# Redesigning a nanobody against UPF0102 protein A2Z11_01540

The target is UPF0102 protein A2Z11_01540, from the Microgenomates group.

Target sequence: MVDKQKTGKKGEDLAVLLLRKEGYKILDRNFHSRFGEIDIVAIDGDTLVFVEVKTRWSKEYGRPEESISPRKIRSITKVGQYYVAIREGLPQSERIDLVAIEIDENGKVARKELIKNISGW

Starting nanobody, numbered sequentially along the chain: EVQLVESGGGLVQPGGSLTLSCAASGFIFAIYGMAWYRQAPGKKRELVAAIRRSGATKYMDSVKGRFTISRDNAKNSVYLQMNSLRAEDTAVYYCARVIFGGGTADSWGQGTLVTVSS

The two are predicted to dock like this:
Amino acid sequence: MVDKQKTGKKGEDLAVLLLRKEGYKILDRNFHSRFGEIDIVAIDGDTLVFVEVKTRWSKEYGRPEESISPRKIRSITKVGQYYVAIREGLPQSERIDLVAIEIDENGKVARKELIKNISGW
Amino acid sequence: EVQLVESGGGLVQPGGSLTLSCAASGFIFAIYGMAWYRQAPGKKRELVAAIRRSGATKYMDSVKGRFTISRDNAKNSVYLQMNSLRAEDTAVYYCARVIFGGGTADSWGQGTLVTVSS
């Protein structure tokens, strides 16, 4: 049985590596508020980016489809609004990105995918 | 308490112009997006124009090129310049605060009536 806490941290570490390779600058990890949490806060050029990290086993889900619920998007949006209220010097453009990490039955990374701008406008 | 107060509505002839204003208070205006919605009798409220805290704008197709949304963070105000008005623009216009990324209004004004008629 896979330890969810250990798997989640591994997925976040891989996401940070991927984001840095893509030229993002990491500002915070695991930012918490009463509205929820944001896994990673970063800057991509002149855009403030709130990043959700999803890690899954290929067998566990049975489907390759990757999405974030509207409820989760609203939560990230509220936490992000709080983040910009308590920080200075942030870019004025914002978006939400997704990093999907898929781990195969052997514990190897089967796929890493960065999906930009998952909240729409 | 968030307050959004619209003004500038009225009666105007087709082809005419109006400027709507929305004065905001009770929150840090500069870090929110703002929008104008409208609701005609018997119809659902629809997004007319939105402006992000970055200044980026979005318009419904039927108003593109005729309406301009703008904001003045020093005055805590958002504006809608409406040109080349048509009868179908007749509606109550609402100022709204939108949260992060646009598209979701969480606070509304009381509305201002715009009537386009001869």
């Amino acid at each position: 049985m896979v330890d969810k806490q250990k798997t989640g941290k591994k997925g976040e570490d891989l996401a940070v590596l991927l984001l840095r390779k893509e030229g993002y600058k990491i500002l915070d990890r695991n930012f918490h508020s009463r509205f929820g949490e944001i896994d990673i806060v970063a800057i991509d050029g002149d855009t403030l980016v709130f990043v959700e990290v999803k890690t899954r086993w290929s067998k566990e889900y049975g489907r390759p489809e990757e999405s974030i619920s509207p409820r989760k998007i609203r939560s990230i949006t509220k936490v992000g609004q709080y983040y910009v209220a308590i920080r200075e010097g942030l870019p004025q453009s914002e978006r939400i990105d997704l990093v999907a990490i898929e781990i195969d039955e052997n514990g190897k990374v089967a796929r890493k995918e960065l999906i930009k701008n998952i909240s729409g406008w | 308490e968030v307050q959004l107060v619209e003004s500038g509505g009225g009666l105007v002839q087709p082809g005419g112009s109006l400027t709507l204003s929305c004065a905001a208070s009770g929150f840090i205006f500069a870090i929110y997006g703002m929008a104008w919605y409208r609701q005609a009798p018997g119809k659902k409220r629809e997004l007319v124009a939105a402006i992000r805290r970055s200044g980026a704008t979005k318009y419904m197709d039927s108003v593109k090129g005729r309406f301009t949304i703008s904001r003045d963070n020093a005055k805590n105000s958002v504006y809608l310049q409406m040109n080349s008005l048509r009868a179908e623009d007749t509606a109550v216009y609402y100022c709204a605060r939108v949260i992060f990324g646009g598209g979701t209004a969480d606070s509304w004004g009381q509305g201002t009536l715009v009537t386009v008629s001869s």

All structures and changes in binding described here are computational predictions, and none has been checked by measurement.

## Trial 1: I31Y/R52W

I31Y/R52W ranks far lower than the starting design, which remains the parent sequence. Originally, binder I31 in CDR1 rests against target A85 and hydrogen-bonds through its backbone to target Q81. Binder R52 in CDR2 lies against target W121 and hydrogen-bonds to its backbone. The variant has no reliably predicted placement, perhaps because one or both rings are too bulky.

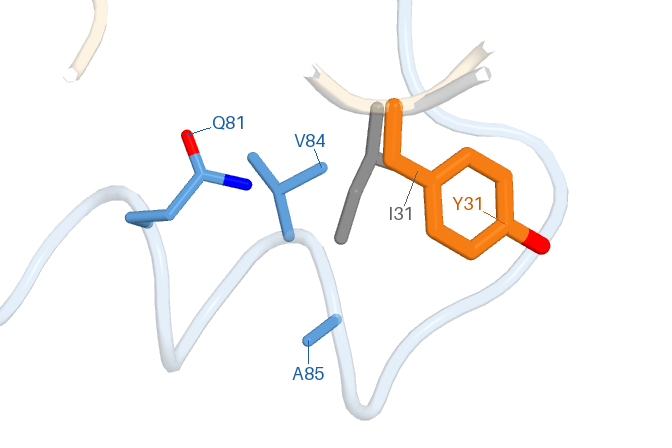
I31Y, with the old side chain gray, the new one orange, and target Q81, V84 and A85 blue. These views use one predicted model apiece and draw its polar contacts as dashes; the description keeps to bonds found in a majority of the models.

## Trial 2: S54K/T57S

S54K/T57S is expected to hurt greatly and is dropped. In the parent sequence, binder S54 sits against target Q92, while binder T57 only grazes target W121. A long, charged lysine may not fit where serine does, but the modelled complex is too uncertain to show this.

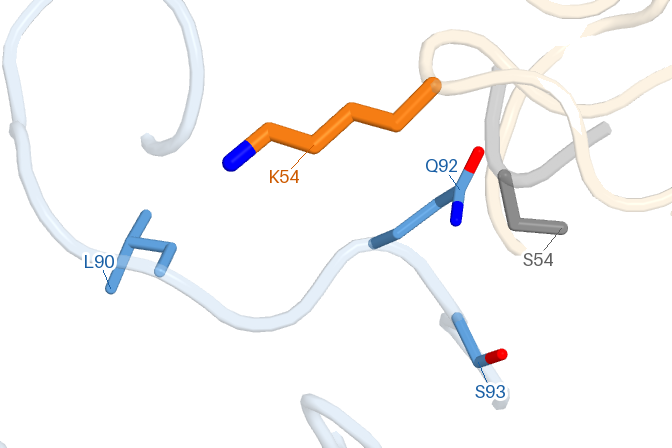
S54K beside target L90, Q92 and S93.

## Trial 3: F100L/G101F

F100L/G101F ranks higher and becomes the parent sequence. In CDR3, binder F100 contacts target F50, T77, E94 and I96. The smaller leucine keeps F50, E94 and the backbone hydrogen bond to target Q81, but exchanges T77 and I96 for packing against G80 and Q81.

Binder G101 hardly reaches the target, whereas F101 takes over target T77 and I96, also meets F50, E94, R95 and S119, and hydrogen-bonds through its backbone to W121. Together, the two side chains probably cover this partly hydrophobic patch of helix and strands better than one.

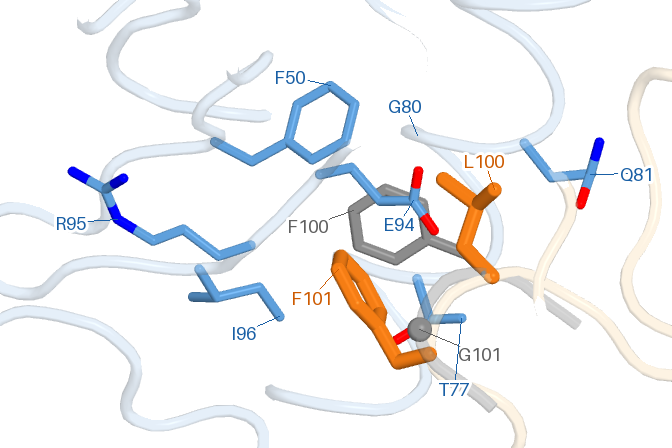
F100L/G101F among target F50, T77, G80, Q81, E94, R95 and I96.

## Trial 4: Y32R/L100F

With Y32R/L100F, the design ranks far lower, so the parent sequence stands. Binder Y32 and L100 both lean on target Q81, and replacing them leaves no dependable model of the complex. Either the new charge or the larger side chain at 100 could disturb the fit against this helix.

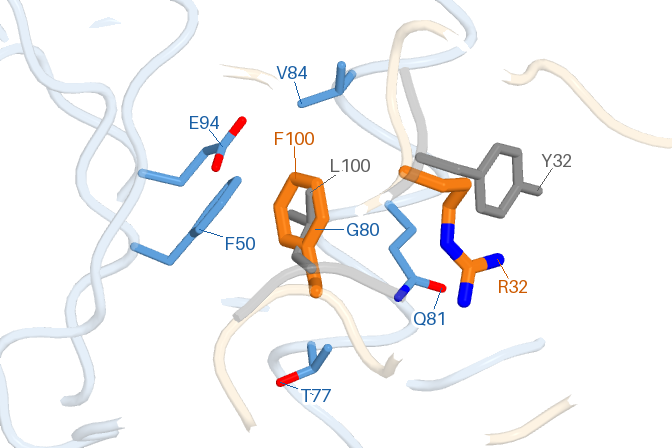
Y32R/L100F near target F50, T77, Q81 and E94.

## Trial 5: S54T/F101Y

S54T/F101Y is expected to hurt badly, and neither replacement is kept. Threonine adds a methyl group where binder S54 meets target Q92, and tyrosine adds a hydroxyl to the ring lying against target F50 and I96. Burying that hydroxyl could be costly, though no trustworthy placement emerges to support the idea.

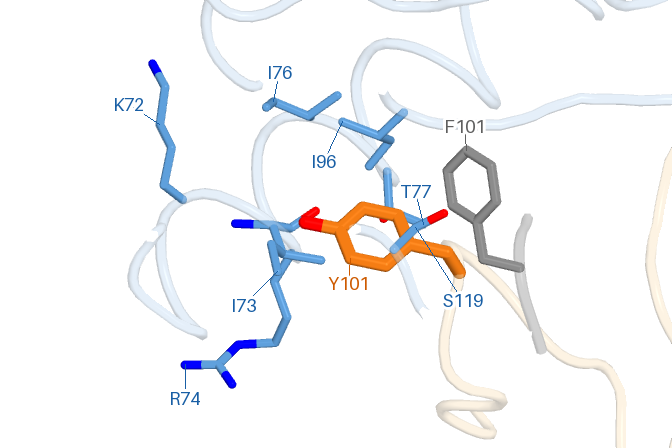
F101Y overlaid on the parent's pose, with target I73, T77, I96 and S119.

## Trial 6: R52V/R53W

The pair R52V/R53W ranks far lower and is discarded. In the parent sequence, binder R52 hydrogen-bonds to the backbones of target E94 and W121. Binder R53 forms a salt bridge with target E94, bonds to the P91 backbone and lies along V84 and Q92. Valine and tryptophan cannot reproduce this charged network, which may explain why the variant finds no clear position.

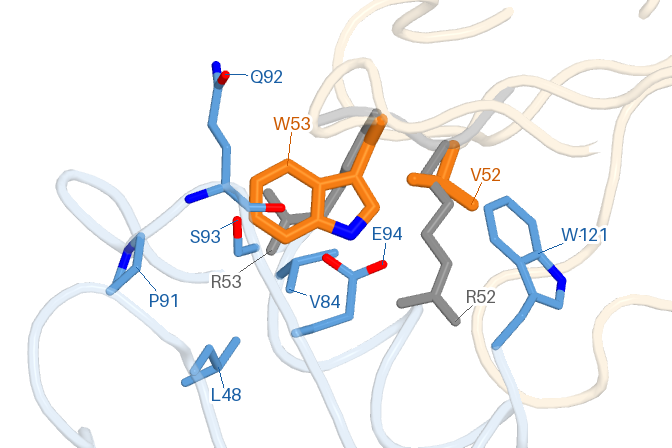
R52V/R53W overlaid on the parent's pose, with target V84, P91, Q92, E94 and W121.

## Trial 7: I31H/L100R

I31H/L100R is expected to hurt severely, leaving the parent sequence in place. Binder I31 offers a nonpolar surface to target A85, as binder L100 does to target F50. Both replacements are more polar, and the resulting arrangement is uncertain. Arginine may be hard to bury here, even with target E94 nearby.

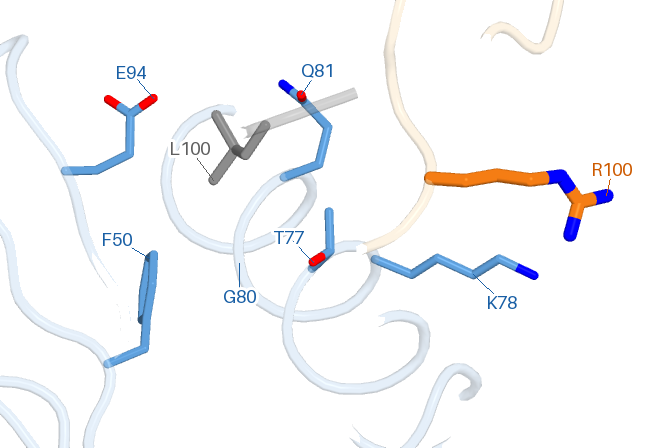
L100R overlaid on the parent's pose, with target F50, G80, Q81 and E94.

## Trial 8: T104L

T104L is expected to help and joins the parent sequence. Binder T104 only brushes target R74, but leucine settles against both R74 and T77. Binder I99 also gains contact with target Q81. This single replacement accounts for the gain, plausibly because its longer, nonpolar side chain reaches the carbon-rich parts of those helical residues.

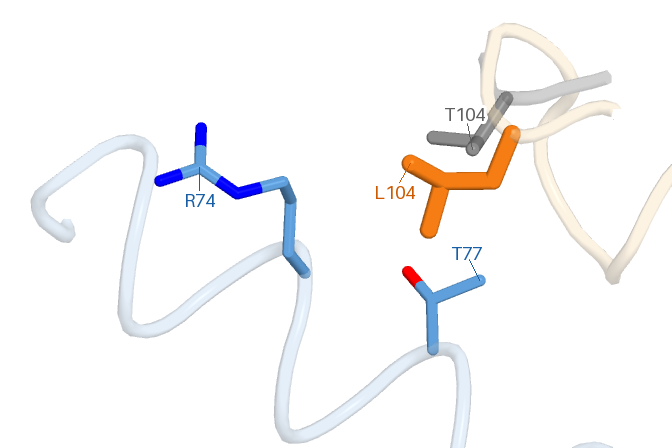
T104L beside target R74 and T77.

## Trial 9: L100F

On its own, L100F ranks far lower, so leucine stays. Phenylalanine still meets target F50, G80, Q81 and E94, but loses the V84 contact and the backbone hydrogen bond to Q81. Binder F100 makes that bond in the starting design, where its neighbour is glycine. This suggests that a ring at 100 fits poorly once another occupies 101.

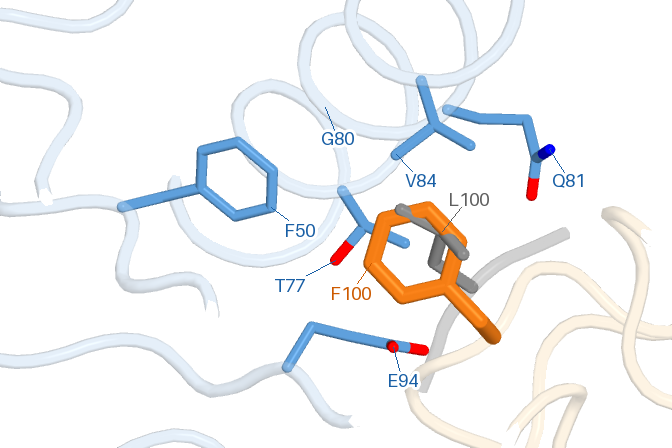
L100F among target F50, G80, Q81, V84 and E94.

## Trial 10: I31L/R53F

I31L/R53F is expected to hurt greatly and is set aside. The variant cannot be placed with confidence. Leucine reshapes the side chain facing target A85, while phenylalanine can supply neither the salt bridge to target E94 nor the hydrogen bond to P91. As in trial 6, losing binder R53 is a plausible cause, but it is not isolated.

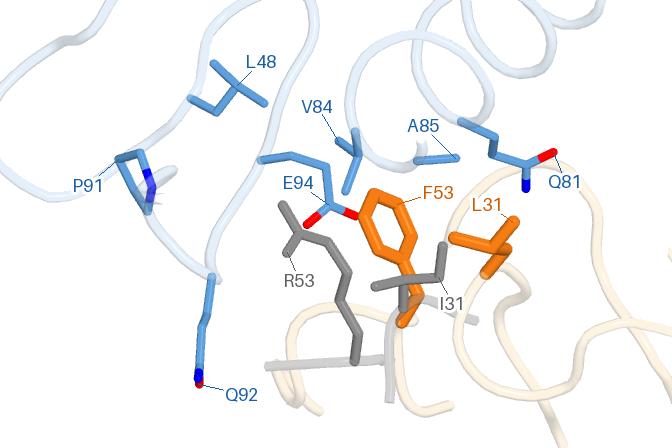
I31L/R53F with target Q81, A85, P91, Q92 and E94.

## Trial 11: G102F

G102F ranks about the same, and the parent sequence keeps glycine. The ring rests on target W121, which glycine scarcely reaches, and binder L100 gains target T77. However, binder A50 and R52 stop packing against W121, and binder F101 loses target F50. The gains and losses appear to cancel.

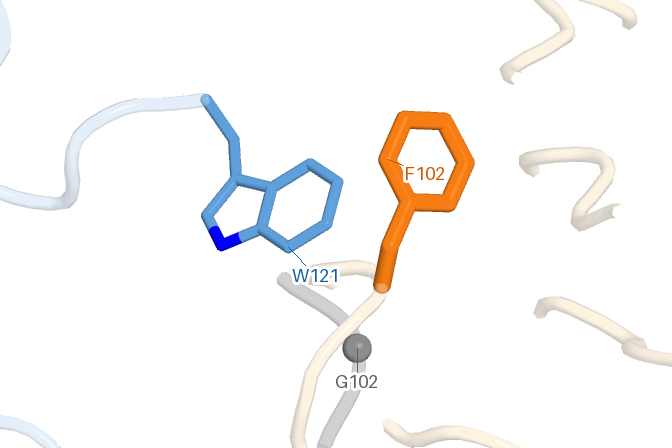
G102F beside target W121.

## Trial 12: V98H/F101K

V98H/F101K ranks far lower and is not carried forward. Binder V98 only skims target Q81, whereas binder F101 is central, touching target F50, I96 and their neighbours. No convincing complex is predicted. Exchanging that ring for a charged chain seems the likelier cause, though histidine may contribute.

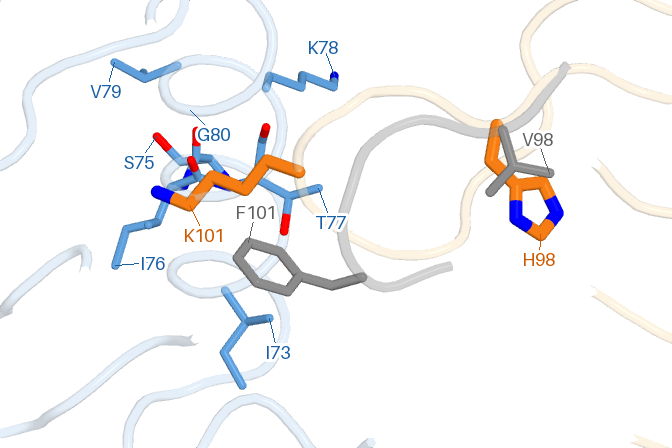
V98H/F101K overlaid on the parent's pose, with target I73, I76, T77 and G80.

## Trial 13: R52K/I99L

R52K/I99L ranks higher, and both replacements enter the parent sequence. Binder K52 keeps the packing against target W121 and the hydrogen bond to its backbone, but loses the bond to the E94 backbone. Binder L99 retains target T77 and Q81 while giving up K78. Both replacements preserve side-chain character, and the contacts do not explain the improvement.

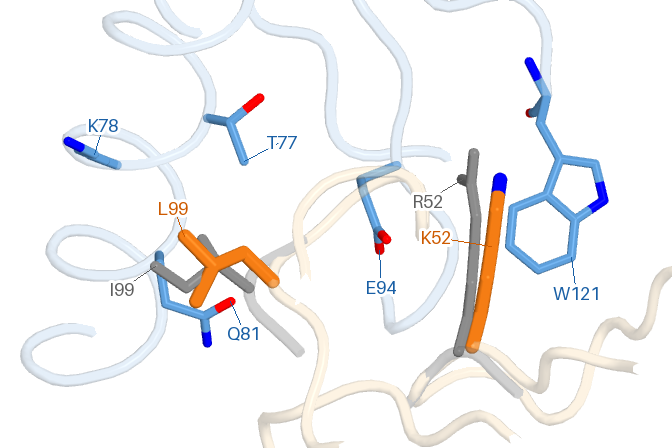
R52K/I99L with target T77, K78, Q81, E94 and W121.

## Trial 14: T57S/G102L

T57S/G102L is expected to hurt, so the parent sequence is unchanged. Binder T57 and G102 each lightly touch target W121. Afterwards, binder S57 has no consistent partner and L102 lies against target I73. These small shifts offer no clear reason for the decline.

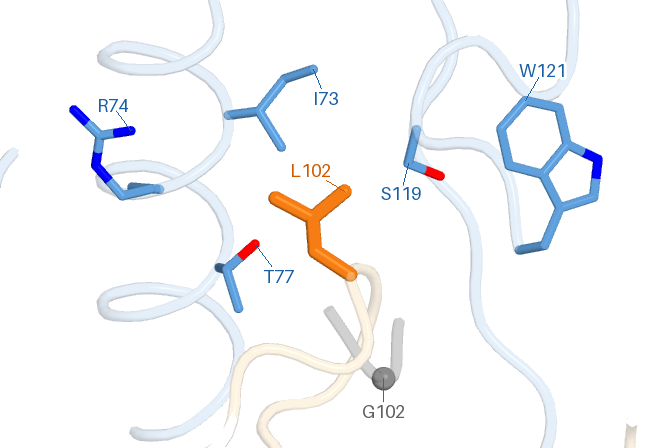
G102L near target I73, R74, T77, S119 and W121.

## Trial 15: K52N/L100T

With K52N/L100T, the design ranks far lower, and the pair is dropped. Its position on the target is unresolved. Asparagine may be too short to replace binder K52 against target W121, and the smaller, polar threonine may underfill the space binder L100 occupies by target F50 and V84.

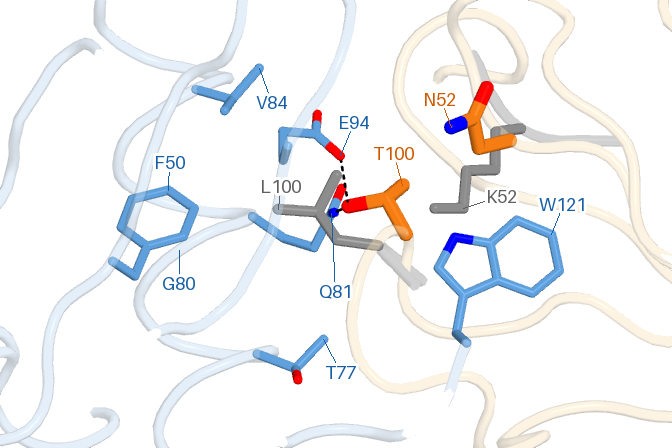
K52N/L100T with target F50, Q81, V84, E94 and W121.

## Trial 16: T57A

T57A leaves the ranking essentially unchanged and is not adopted. Threonine and alanine both make only glancing contact with target W121, suggesting that the hydroxyl of binder T57 contributes little.

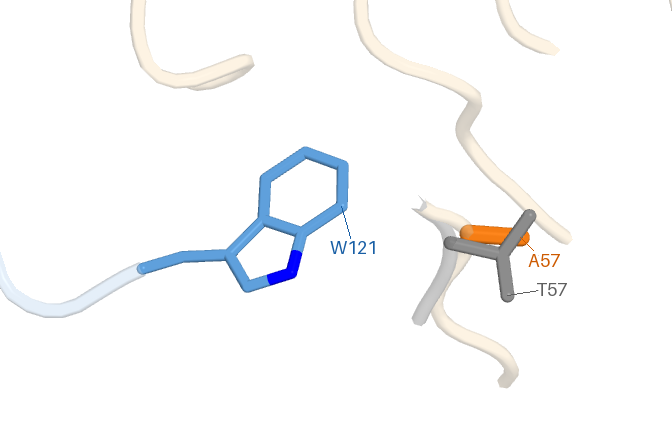
T57A beside target W121.

## The final design

The best design comes from trial 13 and carries R52K/I99L/F100L/G101F/T104L. It ranks far higher than the start, and its interface is predicted with confidence.

Final sequence: EVQLVESGGGLVQPGGSLTLSCAASGFIFAIYGMAWYRQAPGKKRELVAAIKRSGATKYMDSVKGRFTISRDNAKNSVYLQMNSLRAEDTAVYYCARVLLFGGLADSWGQGTLVTVSS

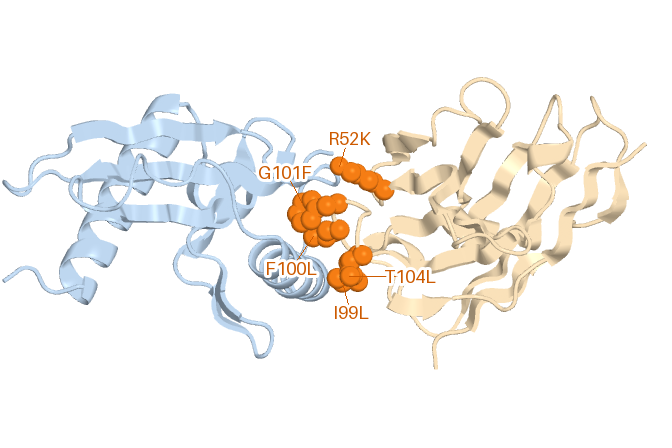
The final complex, with the target pale blue, the binder pale orange and the changed side chains as orange spheres.

## What this target wants from a binder

The predictions favor a hydrophobic CDR3. At its centre, binder L100 covers target F50, G80 and V84 and bonds through its backbone to Q81, while binder F101 spans target F50, T77 and I96. Leucine at binder 104 extends the interface to target R74, and an aliphatic residue at binder 99 covers target T77 and Q81.

In CDR2, they favor long, positive side chains: binder K52 against target W121, and binder R53 paired with target E94. The best design also retains binder I31 and Y32 on the target's Q81–A85 stretch, binder A50 and K58 on target W121, and binder S54 on target Q92.

The clearest thing to avoid is phenylalanine at binder 100 alongside F101. Polar or charged replacements at 100 or 101, loss of charge at 52 or 53, and changes at 31, 32 or 54 also look unfavorable, although that evidence comes only from paired replacements. Added bulk at binder 102 brings no predicted benefit, even when it creates a new contact.